An antibody Fv against a metal-sensitive transcriptional repressor

The starting design was an antibody Fv, modelled with loops from both its heavy and light chains resting against a largely helical face of a metal-sensitive transcriptional repressor from Thermosporothrix. Every structure and binding outcome here was computed, and none was measured.

The target sequence: MKEQERYEYLRRQIRKECKRIRQLLRDGVTPEHARTIRRCNQRIAQCVLQLDQCIGRDRTDDILARIYIRLGLVNVNVRSLTPSVIAEIHE

The starting design: VH: QVQLVQSGAEVKKPGASVKVSCRASGYTFTDYGISWVRQAPGQGLEWMGWIVPYDDDTDYSQKLQGRVTMTTDTSTNTVYMELRTLQSDDTAVYYCARLDGFGENPPAPYTMDVWGQGTTVTVSS VL: DVVMTQSPLSLPVTLGQPASISCRSSQSLVNLLGITLLNWFQQGPGQSPRRLIYKVSNRASGVPDRFSGSGSGTDFTLKISRVEAEDVGVYYCMQNLLQLFTFGGGTKVEIK

Folding the sequences together gives this model.
């Protein structure tokens, strides 16, 4: 049986970091904000690797896309682009 | 037909909490989000936050972060909004509203398509 | 933070005449996909709000075609081509960029 508690922890951590990125995007991107966004993306990447081991890559991609859509961070393949890159392109 | 039915009016004292319910019918409850919006007497609309019943994801307005909690009960198709540490300026009509756009491929952001009847909360000494 | 400013605050109109309501945002409401995230809601006296317009110009189901929305970027307009008695109420614009919602202050439409 898969560890439901580990799945929920990783999903919550990814969402938490995405919400932090969203707030920084709303405040306006400065060099300091950009550094913070890069650190958030590194933490997301660590959680994604662990989530891949827990539920597989296809389901992980589904979870990530759902988090981004719900937060208005535009539906993209997270492994290809990050929220910070998307925001810099858009603005 | 899609319907959101809210709990009845509440009278509270400063410092208390209130918990308003919003029961959904006529659609698949876990396929849509629910937003809460309040309106003080003679004032405009103020967004409070949203919840997704499927997995209990929430997002709260910065102003209310820390005072508001939204929860669901999928056995009764009901969303709850609890506001703590009430003050007189929390006196308002509280609305729940369904967020559309949770379709198979939802590239567009969601907005409120169906609204509840509103719940009057009065905070007075 | 996104600020939504409506004008006028009050709009007395004669039945059968056109009405026009303005909404301005403090920043562009265009998302990364090129979608402009501006909506209009109507609230009749003593009633719950209801959606009129989404994505600038799309009428919600059941909304009469005398309602139309237009605009781009930061400037938006709701028009009622021929005001009817049932159109009395308060109209709100709302932005939903980043799924963080902000309403305008409202425009009260009333029959003079």
């Amino acid at each position: 049986m898969k560890e439901q508690e580990r799945y929920e922890y990783l999903r919550r951590q990814i969402r938490k970091e995405c919400k932090r990125i969203r707030q920084l995007l709303r405040d306006g991107v400065t060099p300091e904000h950009a550094r913070t966004i890069r650190r958030c993306n590194q933490r997301i990447a660590q959680c994604v690797l662990q989530l891949d081991q827990c539920i597989g890559r296809d389901r992980t991609d589904d979870i990530l896309a759902r988090i981004y859509i719900r937060l208005g961070l535009v539906n993209v393949n997270v492994r290809s682009l990050t929220p910070s890159v998307i925001a810099e392109i858009h603005e | 037909q899609v319907q959101l039915v809210q709990s009845g009016a509440e009278v509270k004292k400063p410092g208390a909490s209130v918990k308003v319910s919003c029961r959904a019918s006529g659609y698949t409850f876990t396929d849509y989000g629910i937003s809460w919006v309040r309106q003080a007497p003679g004032q405009g609309l103020e967004w409070m936050g949203w919840i997704v019943p499927y997995d209990d994801d929430t997002d709260y307005s910065q102003k209310l972060q820390g005072r508001v909690t939204m929860t669901t009960d999928t056995s009764t198709n009901t969303v709850y909004m609890e506001l703590r540490t009430l003050q007189s300026d929390d006196t308002a009509v509280y609305y729940c509203a369904r967020l559309d756009g949770f379709g198979e491929n939802p590239p567009a952001p969601y907005t409120m398509d169906v609204w509840g009847q509103g719940t009057t909360v009065t905070v007075s000494s | 933070d996104v600020v939504m400013t409506q004008s006028p605050l009050s709009l007395p109109v004669t039945l059968g005449q056109p009405a026009s309501i303005s909404c301005r945002s403090s920043q562009s409401l265009v998302n990364l996909l090129g979608i402009t995230l501006l909506n209009w809601f109507q609230q009749g006296p003593g009633q719950s709000p209801r959606r009129l317009i989404y994505k600038v110009s799309n009428r919600a189901s059941g909304v009469p075609d005398r309602f139309s929305g237009s605009g781009s970027g930061t400037d938006f307009t709701l028009k009622i081509s021929r005001v009817e008695a049932e159109d009395v109420g308060v109209y709100y614009c709302m932005q939903n960029l980043l799924q963080l919602f902000t309403f305008g202050g409202g425009t009260k439409v009333e029959i003079k």

Numbering ran sequentially along each chain, without an antibody scheme, and binder residues are marked heavy or light. Heavy D55, D57 and D59 formed salt bridges across a basic patch made of target R11, R15, K19, R22 and R70, while heavy W50 and V52 leaned on target R70. Light L98 and L100 lay against target R22 and R26, and light L32 and L33 met target V74. Each step was made on the best design so far, the baseline.

The first step combined light L98→V and L100→I. Both leucines had touched target R22 and R26, and the light L98 backbone had hydrogen-bonded to R22. After these substitutions, the binder showed a large loss in predicted affinity relative to the baseline. No reliable pose emerged. Side chains that branch next to the backbone may have fitted the arginines poorly, though neither change was tested alone.

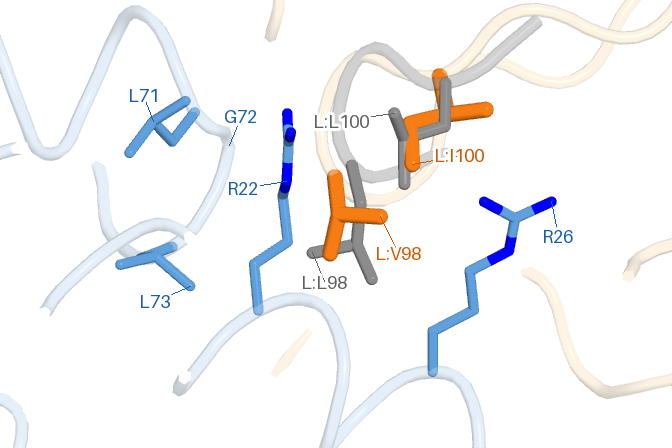
Light L98→V and L100→I near target R22, R26 and L71 to L73, with old side chains gray, new ones orange and target residues blue. These views use one predicted model apiece and draw its polar contacts as dashes; the text goes by what most predictions agree on, which may be fewer bonds.

Step two was light L100→P alone, again replacing the leucine beside target R22 and R26. Predicted affinity fell sharply from the baseline, and the binder could not be placed with confidence. Proline has little reach and restricts the backbone, so it may have both removed packing and distorted the loop.

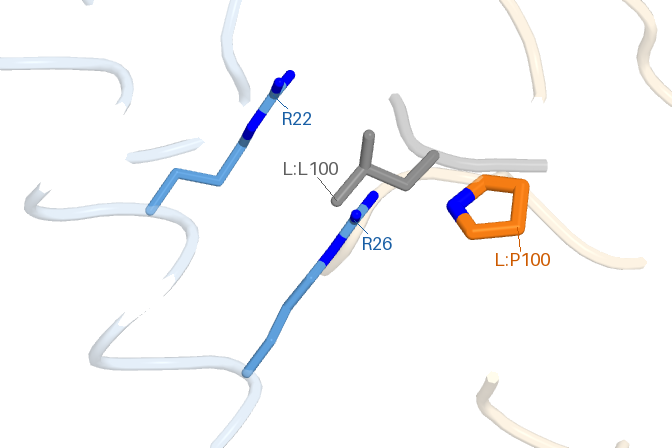
Light L100→P beside target R22 and R26.

Step three paired heavy V52→R with heavy P106→D. The valine had rested on target R70, while the proline had no consistent partner. This variant was predicted to be a far weaker binder than the baseline. Its pose was uncertain, but a long, positive side chain near R70 could have brought crowding and repulsion, and losing the proline could have loosened its loop.

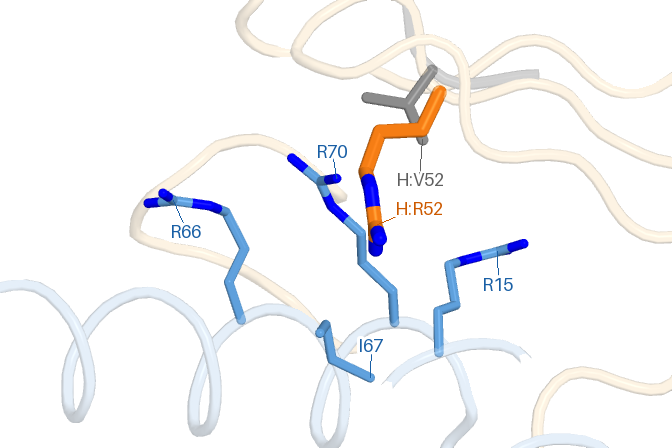
Heavy V52→R, laid onto the earlier design's pose, with target R15, R66, I67 and R70.

Step four made light L33→P and L100→E, whose leucines had touched target V74 and the R22 and R26 pair, respectively. With these substitutions, predicted engagement was impaired, and no dependable contacts could be read. Glutamate might seem a natural partner for arginines, but any attraction was perhaps outweighed by lost packing or by the accompanying proline.

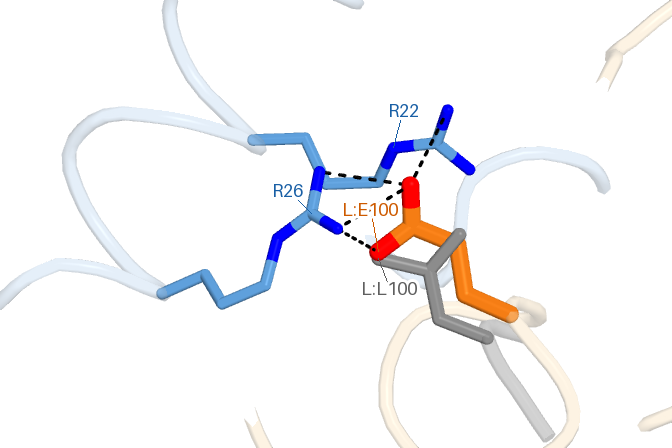
Light L100→E beside target R22 and R26.

Step five was heavy D59→E, at an aspartate that had bridged target K19 and R22. Set against the baseline, its computed binding was inferior. The model gave no trustworthy pose. Since glutamate kept the charge and added just one methylene, the salt bridges probably depended on the acid's exact reach.

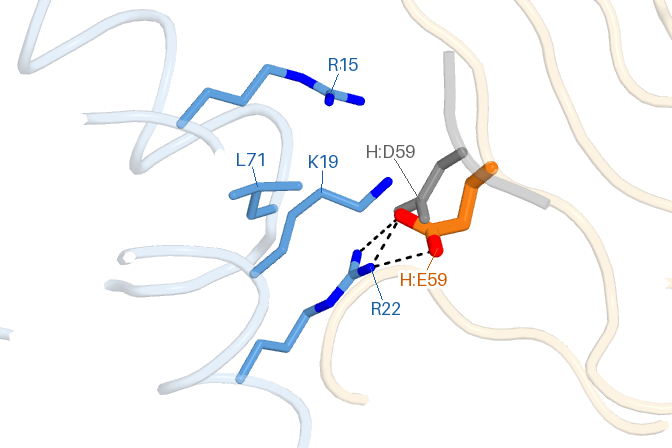
Heavy D59→E among target R15, K19, R22 and L71.

Step six tried heavy V52→S and P106→K, returning to the valine on target R70 and the proline without a steady contact. Afterward, the binder showed a loss in predicted affinity, with its placement unresolved. Serine offered less nonpolar surface to R70, which may have mattered, but the proline substitution again prevented a clean attribution.

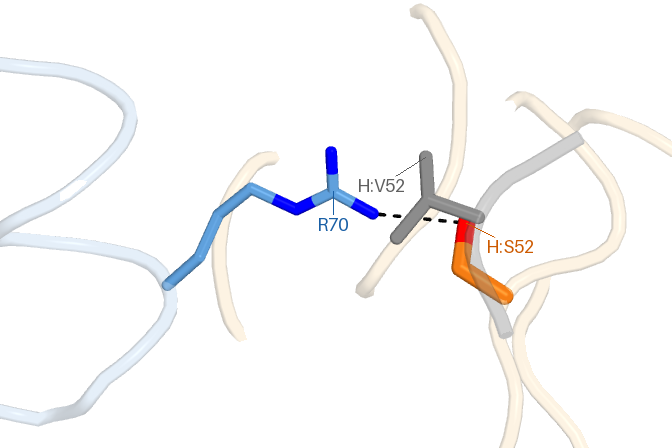
Heavy V52→S beside target R70.

Step seven joined light L33→N with light L97→Y. The first leucine had touched target V74, and the second had made no lasting contact. Predicted affinity rose, and this became the baseline. Light N33 hydrogen-bonded to the backbone of target N75, while light Y97 lay against target R26 and bonded to it through its own backbone. Heavy P109 also reached target N75, and light L98 met target L25 while losing its hydrogen bond to R22. An amide suits exposed loop backbone, and an aromatic ring suits arginine, so either substitution could have helped.

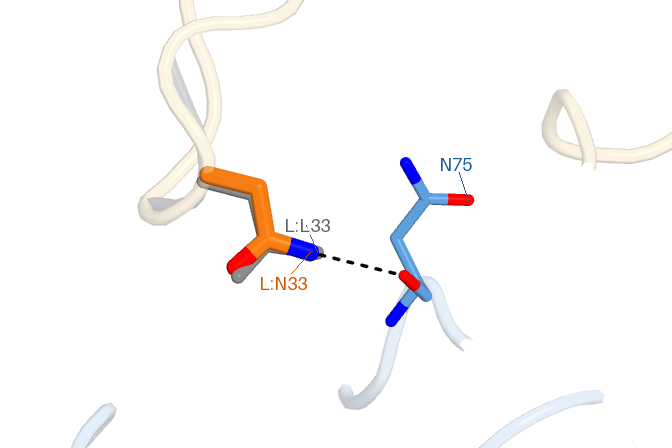
Light L33→N beside target N75, with the old binder laid onto the new pose.

Step eight introduced heavy T58→Y and D59→Y. The threonine's backbone had hydrogen-bonded to target R15 and K19, and the aspartate had paired with target K19 and R22. The variant was modelled as a much weaker binder than the baseline, without a credible pose. Two bulky rings, one replacing an acid, probably matched this basic patch badly.

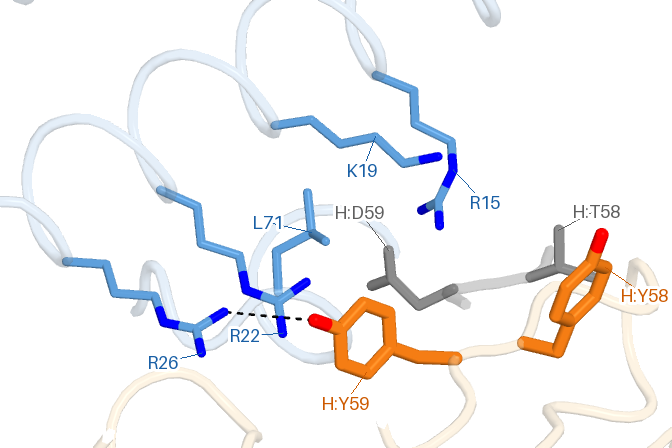
Heavy T58→Y and D59→Y with target R15, K19, R22, R26 and L71.

Step nine made heavy D55→N and D57→L. Both aspartates had formed salt bridges with target R11 and R70, and heavy D57 with target R15 too. Once the binder took these on, its predicted engagement was severely impaired. No pose was convincing, and the simplest inference was that the arginine cluster needed at least some of that negative charge.

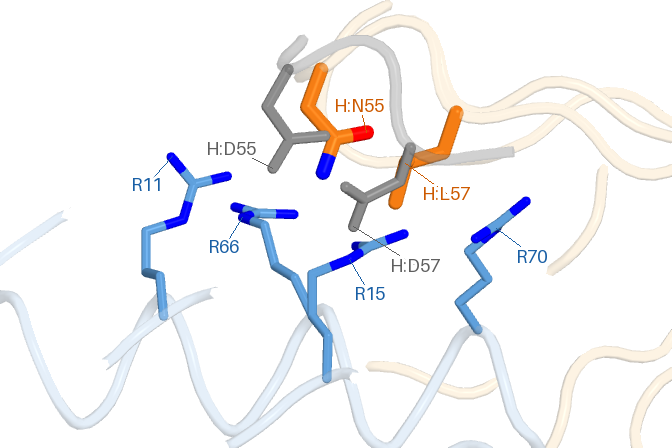
Heavy D55→N and D57→L with target R11, R15, R66 and R70.

Step ten was light L32→N, at a leucine that in this baseline touched target I89. Its computed binding proved about the same, so it was not kept. The asparagine hydrogen-bonded to the backbone of target V74 and also engaged N75, and light V2 and Q95 reached target R26. However, heavy Y54 and P109 lost their contacts, so gains and losses may have cancelled.

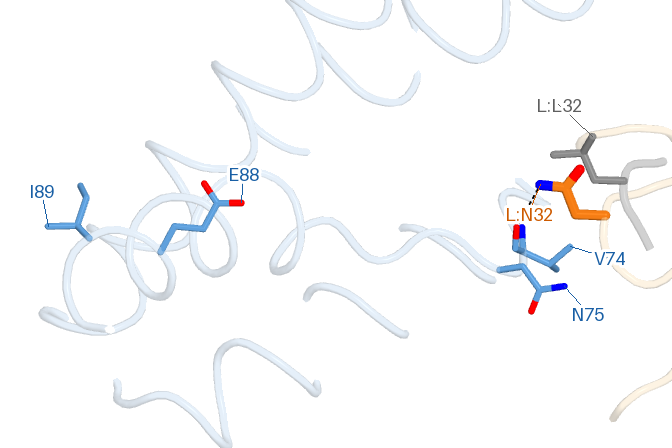
Light L32→N with target V74, N75, E88 and I89.

Step eleven, heavy Y54→K, replaced a ring that had rested on target R66. The binder showed rough parity in predicted affinity, and the baseline stood. The lysine found no regular partner, and a few contacts shifted elsewhere, suggesting that the ring's contact had contributed little.

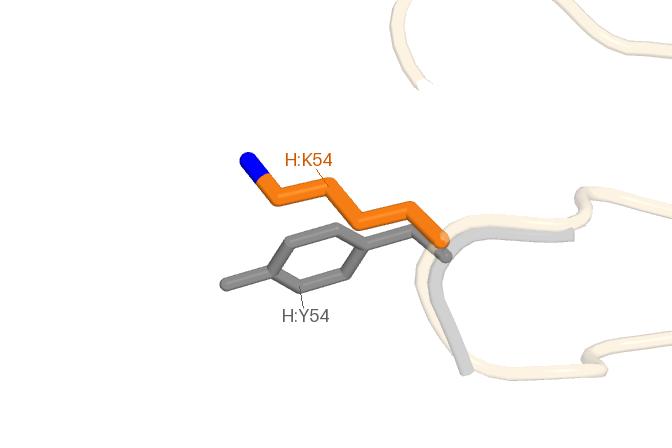
Heavy Y54→K, with the old binder laid onto the new pose and no target residue near enough to draw.

Step twelve was light Q95→D, at a glutamine that had only grazed target R26. Predicted affinity increased, and the substitution was carried forward. The aspartate formed a salt bridge with R26, the likely source of the gain. Elsewhere, heavy Q62, heavy Y110 and light D1 picked up target Q23, R70 and D27, respectively, while the heavy chain let go of target R11 and R66.

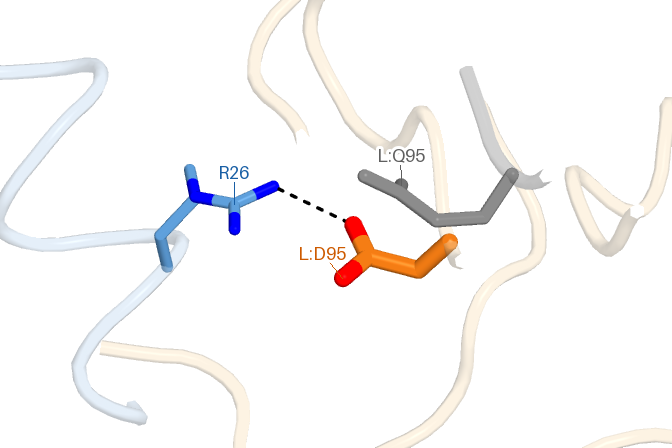
Light Q95→D beside target R26.

Step thirteen tried light L32→W, where the leucine by then just brushed target L73 and V74. The variant was predicted to be about as effective a binder as the baseline and was set aside. Tryptophan settled against target L25 and L73, but the contacts did not explain why this added packing brought no benefit.

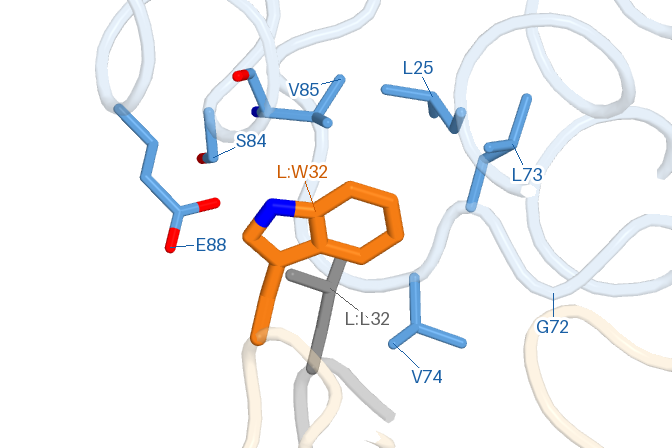
Light L32→W with surrounding target residues, including L25, L73 and V74.

Step fourteen combined light Q27→L and Q99→Y. Light Q27 had hydrogen-bonded to the backbone of target L25 and R26 and leaned on R26, while light Q99 had touched target L71 and G72. Predicted engagement was essentially preserved, leaving the baseline unchanged. Both new side chains kept the packing, although the hydrogen bonds from light Q27 and heavy Y110 disappeared, as did the packing of light Y97 on target R26. The contacts alone did not account for this tolerance.

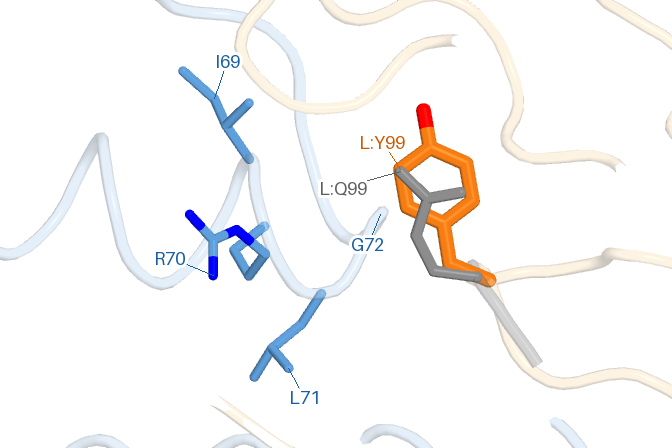
Light Q99→Y with target I69, R70, L71 and G72.

Step fifteen was light Q99→N, shortening the glutamine that lay against target L71 and G72. Compared with the baseline, its computed binding was superior, and it was kept. The asparagine retained both contacts and added a hydrogen bond to the backbone of target R70. The shorter side chain probably placed its amide better at the end of that helix.

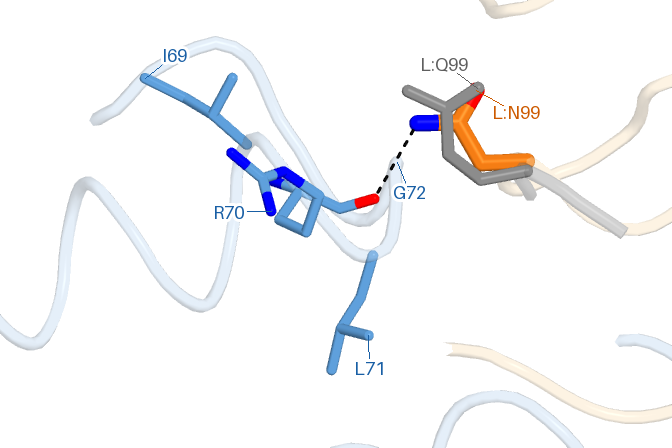
Light Q99→N with target I69, R70, L71 and G72.

Step sixteen made light L100→Y. The leucine had lain along target R22 and R26, with its backbone hydrogen-bonded to R26. Predicted affinity stayed about level, and the baseline was retained. Tyrosine kept those contacts and reached target Q23, while light Q27 gained a bond to the backbone of target R26. A ring could apparently cover the arginines about as well as leucine did.

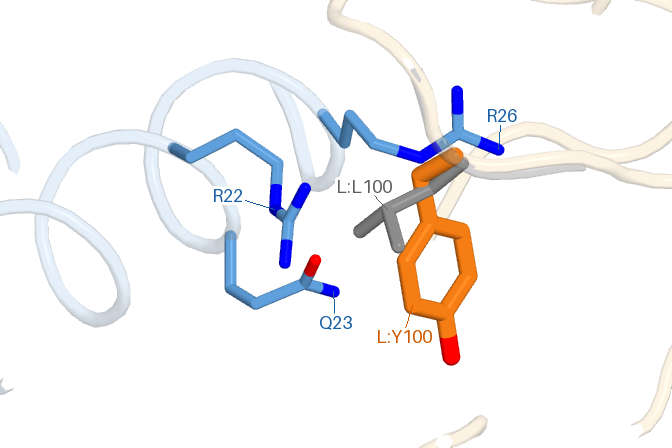
Light L100→Y with target R22, Q23 and R26.

The best design overall therefore carried light L33→N, Q95→D, L97→Y and Q99→N, with the heavy chain unchanged. It was predicted to bind far better than the start, with a confidently modelled interface.

Its sequence: VH: QVQLVQSGAEVKKPGASVKVSCRASGYTFTDYGISWVRQAPGQGLEWMGWIVPYDDDTDYSQKLQGRVTMTTDTSTNTVYMELRTLQSDDTAVYYCARLDGFGENPPAPYTMDVWGQGTTVTVSS VL: DVVMTQSPLSLPVTLGQPASISCRSSQSLVNLNGITLLNWFQQGPGQSPRRLIYKVSNRASGVPDRFSGSGSGTDFTLKISRVEAEDVGVYYCMDNYLNLFTFGGGTKVEIK

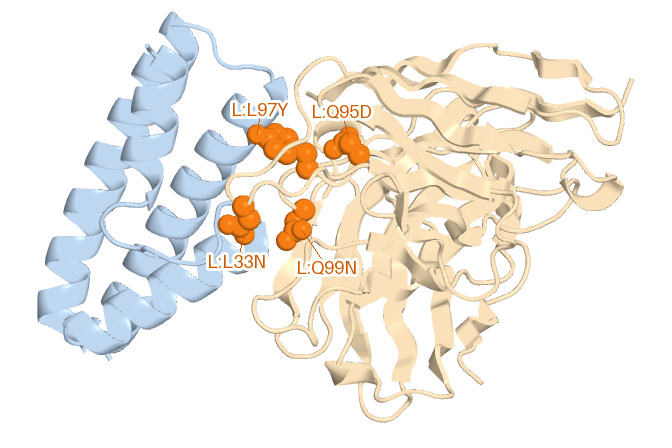
The whole final complex, with the target pale blue, the binder pale orange and side chains that differ from the start as orange spheres.

So what did this target want from a binder? The predictions favored acids facing its basic residues: aspartates at heavy 55 and 57, tested only together, for target R15 and R70, at heavy 59 for target K19 and R22, and at light 95 for target R26. They also favored packing around those arginines, with heavy W50 and V52 retained, leucine at light 98, and leucine or tyrosine at light 100. Asparagine was preferred at light 99, as was the pairing of asparagine at light 33 with tyrosine at light 97. Light 32 and heavy 54 tolerated the changes tried. The predictions argued against removing the heavy chain's interface acids, lengthening heavy D59 or putting proline at light 100 and, less directly because those substitutions came in pairs, against replacing heavy V52 or putting β-branched side chains at light 98 and 100.